Engineer: The target is an FAD binding domain-containing protein: MHSSRKLSIGIVGAGTAGLATAIAFARLGHNVQVFEKHPGLAMLGAGLLIQPQGVAALLALGVGPEFAAGSLPIERLLGKNHRSWTLVDIPYRSHEARAVSRSALAHLLLNAALLAGVTIRFGAQVGQVETEGTHGFACVDGERIGFDLLVIADGAASVLSAQAGLAVSATQYKWGALW

The starting minibinder is: GELVPFDPNSNSPYKILDQITPPQKVKAEEDPDIKSGKSFFATAKDKDGNEVVVLVLVFYDKDGKIKKAKAKEL

A model of the two together, with the target as the first chain:
């Protein structure tokens, strides 16, 4: 196991992508700090459909039981509104797709991140990021904070985008050079 | 736990199958030739053929070519 040093990792954004990435790095033994511009988690009411690969990722992050308890199998949601969907959703091995509220997912990921030792700063807007030497810098409230690695995860909802992307754009990474 | 480098021209310990999340931009890496980077979750096959979930980091030079790639099974 190569872990000659513990890295300092900054993550911009506490959306699902930011929190999932934070949990992953913290579980790998790194020091992780997340910056979120909003003062707390959004209490959005919209539901999310998490595709099987997304469910596998949540399981691998160690939140499988919490996610299972807070989500519903796809056939239960679809069967309420359309007869043909219920017939399709008699799952065999593919019942890993699950519906979850955005708020429930955000809270379970936040709790997992905190339990993994992630530091999260709400109300902390990163106005600028810079690279200098071997460090990435996040500029917050006139302060310049350096990290060994800086992840920018403040864009579109990553789990929602991954849900749509997993269903539509899931592809083998095309750089054959990775294998 | 550590991120394992991919070598573009060698047998990687992981064969990436499906990307799970959109890539997130990553800044800073020790190599001065690296201009940009991305991080994402993916399914992959390990060297034994088992399907696993990995966190992937890919780093690019100024021409957009992959300079370095790392992955770690979660």

How does it sit?

Analyst: Binder K25 and K27 pair backbone to backbone with target strand residues I152 and L150. Binder F41, V53, L55 and L57 rest against the target's helices, as do loop residues I20 and L74. All structures and outcomes here are computed, not measured.

Engineer: Does the binder replacement E29->N outperform the start?

Analyst: Yes, it is predicted to, and becomes the baseline. This loop glutamate only grazes target T134. In a shifted pose, asparagine meets target H135 and D148 and hydrogen-bonds to the backbones of G136, F147 and D148. A neutral amide may fit this pose better beside acidic D148.

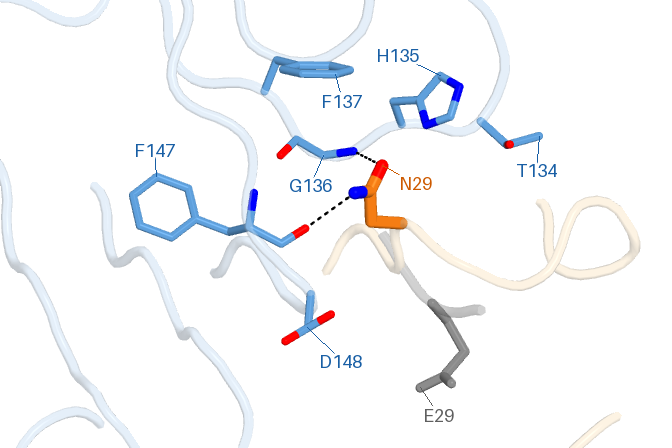
E29->N near target T134, H135 and D148, with the old binder overlaid on the new pose, the old side chain gray, the new orange and target residues blue. Dashes in these pictures mark polar contacts in a single prediction; the discussion ignores those that don't recur across predictions.

Engineer: Should I worry that K25->A with V53->L wrecks binding?

Analyst: Yes, predicted binding is far worse. In the baseline, binder K25 lies against target I152, and binder V53 against helical A56, A57 and A60. Alanine may lose packing, or leucine may crowd the helix, but the variant has no reliable pose to settle it.

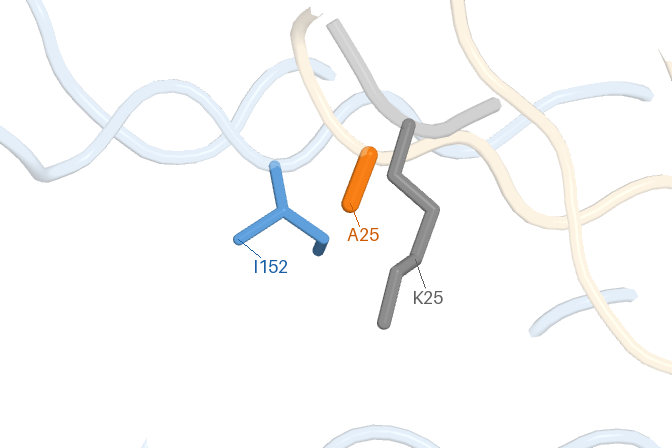
K25->A beside target I152.

Engineer: Your verdict on A28->L: tighter, looser or the same?

Analyst: The same, as modelled. The loop alanine skims target D148 and L149. Leucine settles against L149 as the pose shifts, but that earns it no place in the baseline.

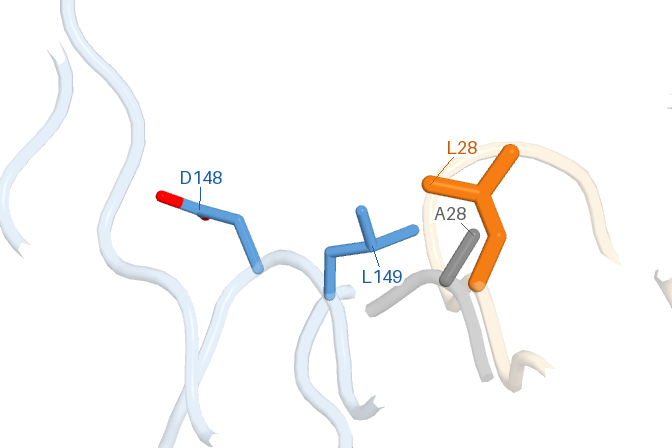
A28->L beside target D148 and L149.

Engineer: Rank K27->Y with F41->V against the baseline.

Analyst: They look equivalent in the prediction, so neither stays. Tyrosine keeps the strand pairing and trades a salt bridge with target E130 for packing on V129, T131 and I152. Valine gives up most of F41's contact with target A20, T21, A24 and L61. A gain and a loss may cancel, though the pose also moves.

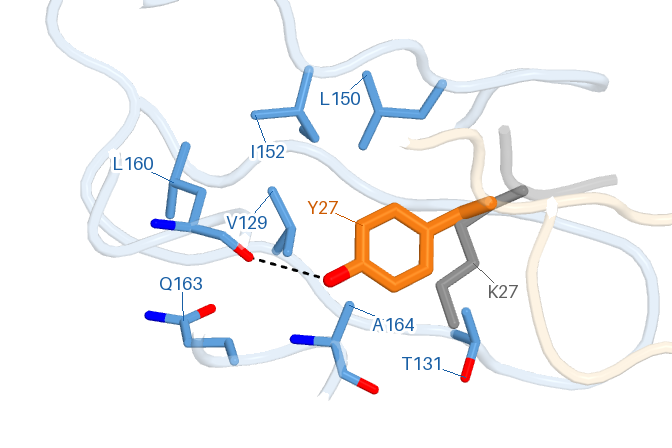
K27->Y near target V129, T131, L150 and I152.

Engineer: How would I20->F with Q24->N change the interaction?

Analyst: It is expected to weaken greatly. In the baseline, binder I20 touches target Q53 and A57 and makes backbone hydrogen bonds with K174 and W175. Phenylalanine loses those bonds and lies against target G54, A57 and L58, while binder position 24 moves from target A153 to I152. Either replacement could be behind the altered pose.

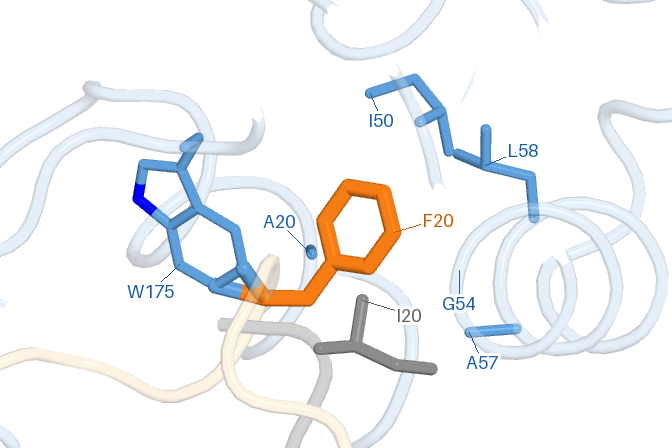
I20->F near target G54, A57 and L58, with the old binder overlaid on the new pose.

Engineer: If I introduce Q24->V and K27->F, does binding go down?

Analyst: No, predicted binding goes up, and both join the baseline. Valine keeps target A153 and adds V151. Phenylalanine gives up the salt bridge to target E130 and covers V129, T131 and I152, still pairing with L150. Nonpolar side chains plausibly suit this largely hydrophobic strand surface, but the round isolates neither.

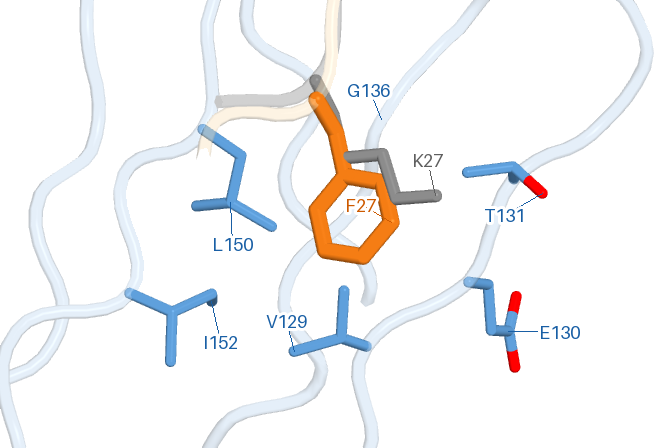
K27->F near target V129, E130, T131 and I152.

Engineer: Does E30->N outperform the baseline?

Analyst: No, they are predicted to perform alike. The loop glutamate has no lasting target contact and asparagine only brushes target D148, so binder E30 stays.

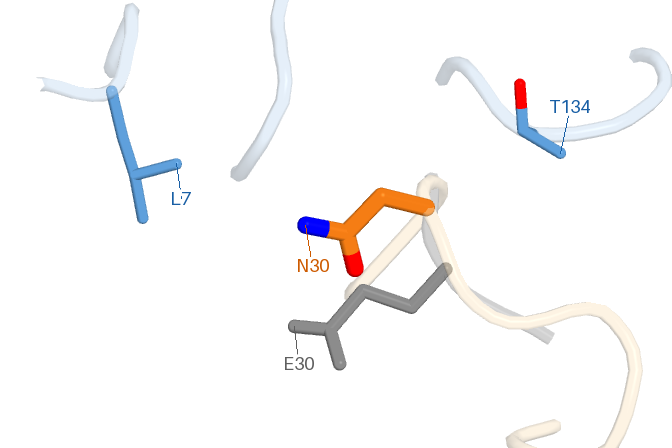
E30->N near target L7 and T134.

Engineer: I'm worried about V24->A with D31->E. Should I be?

Analyst: Yes, binding is predicted to worsen sharply. Valine sits against target V151 and A153, whereas alanine hardly reaches V151 and I152. Binder loop position 31 loses its faint touch on target T134, and the pose shifts. Lost strand packing is a plausible cause, though D31->E may contribute.

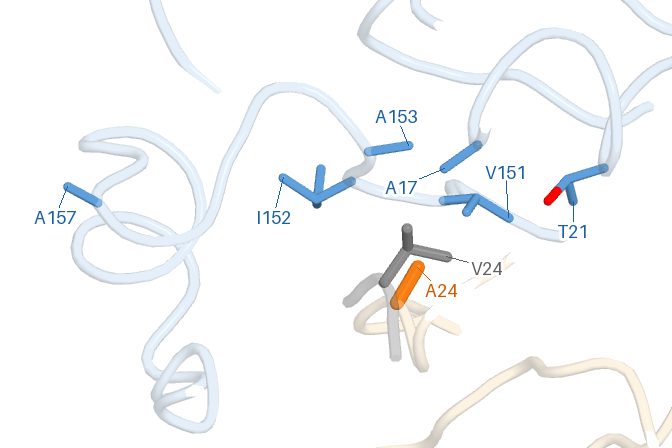
V24->A near target V151, I152 and A153.

Engineer: Tighter, looser or the same for K70->Y with K72->A?

Analyst: Tighter, by prediction, and both carry forward. On this binder strand, K70 has no stable partner, while tyrosine reaches target M1, as binder L3 now does. Alanine keeps K72's contact with target L28. Replacing charges near nonpolar residues may help, but the credit can't be divided.

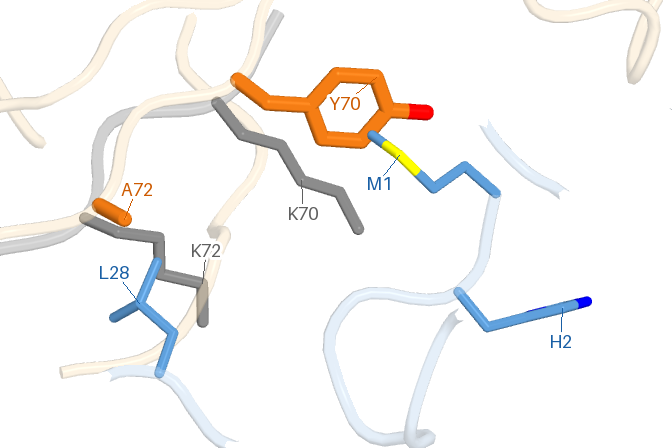
K70->Y and K72->A near target M1, H2 and L28.

Engineer: Which binds more strongly, E30->R or the baseline?

Analyst: Neither, as computed, so the baseline stands. Glutamate now touches target M1 and hydrogen-bonds to its backbone. Arginine instead forms a salt bridge with target D148 but approaches the target's positive R5, which may offset the attraction.

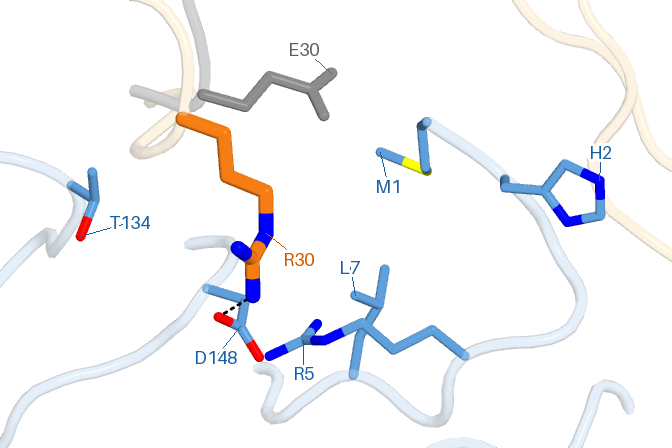
E30->R near target M1, R5 and D148.

Engineer: What would F27->N with F41->T do to the interaction?

Analyst: Weaken it severely, the prediction says. Binder position 27 stays paired with target L150 but loses V129, T131 and I152. Threonine abandons F41's helical patch and only skims target A57. Both rings give way to small polar groups, probably leaving hydrophobic surface poorly covered.

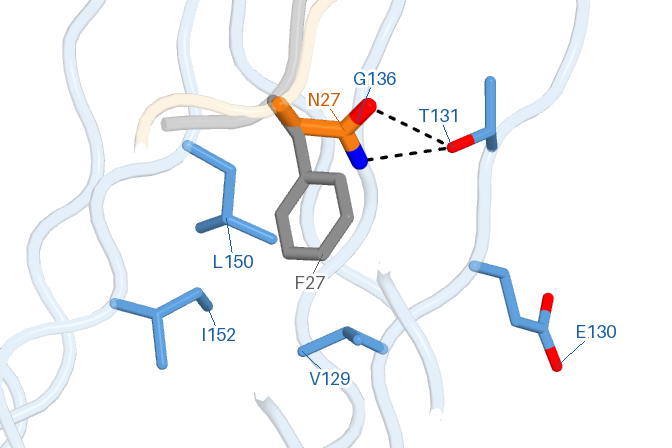
F27->N near target V129, T131, L150 and I152.

Engineer: Does binding drop with L74->N?

Analyst: No, it is expected to hold steady, and leucine stays. The binder's terminal residue exchanges packing on target A60 and L61 for contact with A24 and a hydrogen bond to its backbone, apparently an even trade.

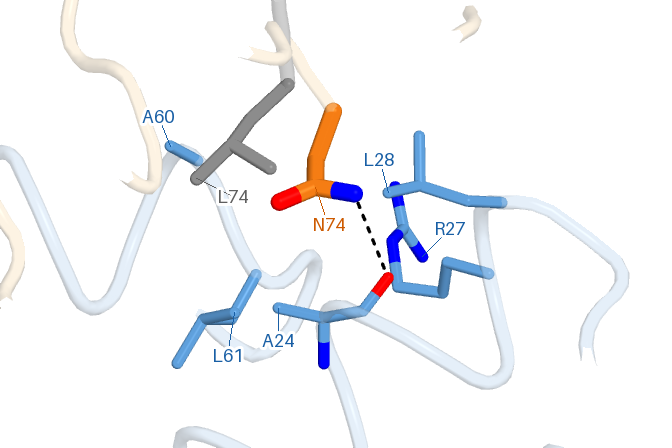
L74->N near target A24, A60 and L61.

Engineer: Does N29->S with L57->F beat the baseline?

Analyst: No, its predicted binding is much weaker. Binder N29 by now hydrogen-bonds to the backbone of target G133, and serine moves that bond to T134. On the binder strand, phenylalanine keeps target F25 but swaps M1 for L149. Binder D18 also loses its hydrogen bond to target Q53. These changes don't clearly explain so large a drop.

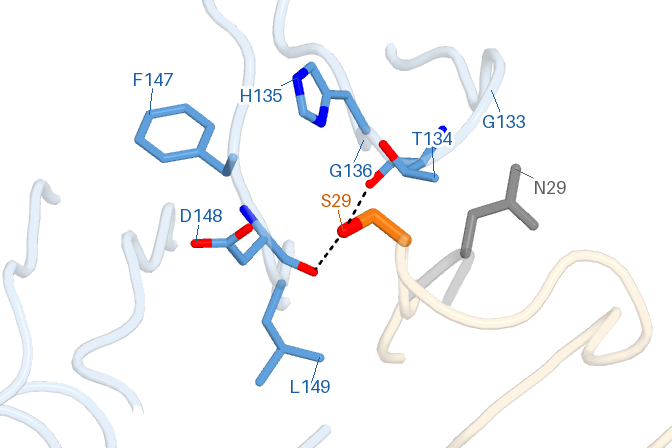
N29->S near target G133, T134 and H135.

Engineer: Should I fear for binding with E2->R and N29->E?

Analyst: No, modelled binding seems unaffected, and neither is kept. Binder position 2 grazes target S3 and L28 with either charge. Glutamate at 29 loses target G133 and T134 at no evident cost, so asparagine's earlier advantage may depend on the pose and surrounding sequence.

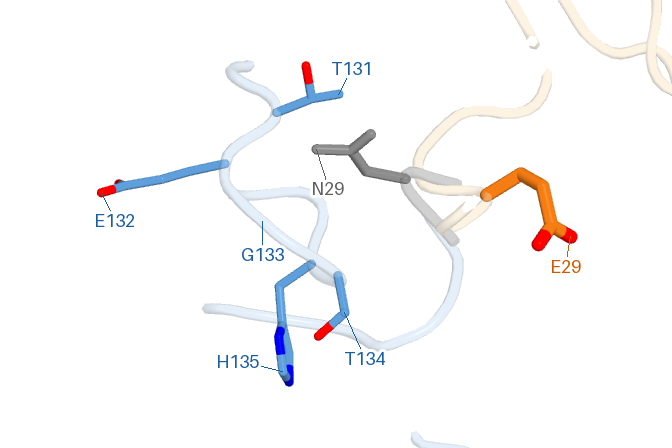
N29->E near target G133, T134 and H135.

Engineer: And your verdict on D18->H with T21->F?

Analyst: The same predicted binding. Histidine loses aspartate's hydrogen bond to target Q53. The loop threonine scarcely reaches target W175, whereas phenylalanine lies against G54, A57 and V159. The new packing may balance the losses.

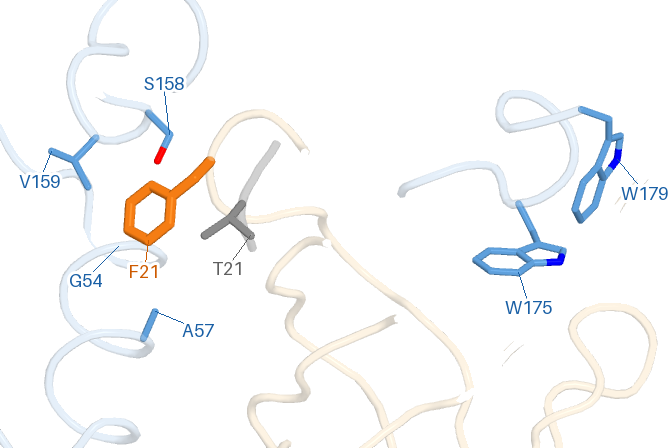
T21->F near target G54, A57, V159 and W175.

Engineer: Which design comes out best?

Analyst: The one carrying Q24->V, K27->F, E29->N, K70->Y and K72->A, with a confidently modelled interface and far better predicted binding than the start: GELVPFDPNSNSPYKILDQITPPVKVFANEDPDIKSGKSFFATAKDKDGNEVVVLVLVFYDKDGKIKKAYAAEL

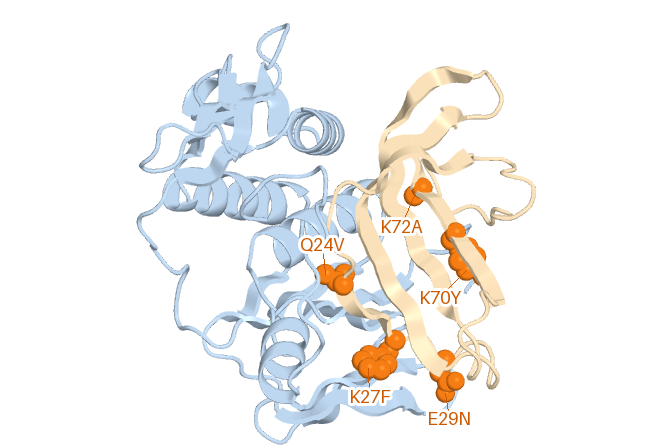
The final complex, with the target pale blue, the binder pale orange and side chains that differ from the start as orange spheres.

Engineer: So what does this target want from a binder?

Analyst: The predictions favor a binder strand paired with target L150 and I152 and carrying nonpolar side chains: valine at 24 against target V151 and A153, and an aromatic ring at 27 over V129, T131 and I152. Against the helices, they favor keeping the binder's hydrophobic I20, F41, V53, L55 and L57. Binder Y70 and A72 work as a pair near target M1 and L28. Asparagine at binder 29 helps in one setting, while positions 28, 30 and 74 tolerate the replacements tried.

They argue against shrinking binder 24, making both 27 and 41 small and polar, or enlarging 20, 53 or 57. Each warning comes from paired replacements, so blame on any single position remains an inference.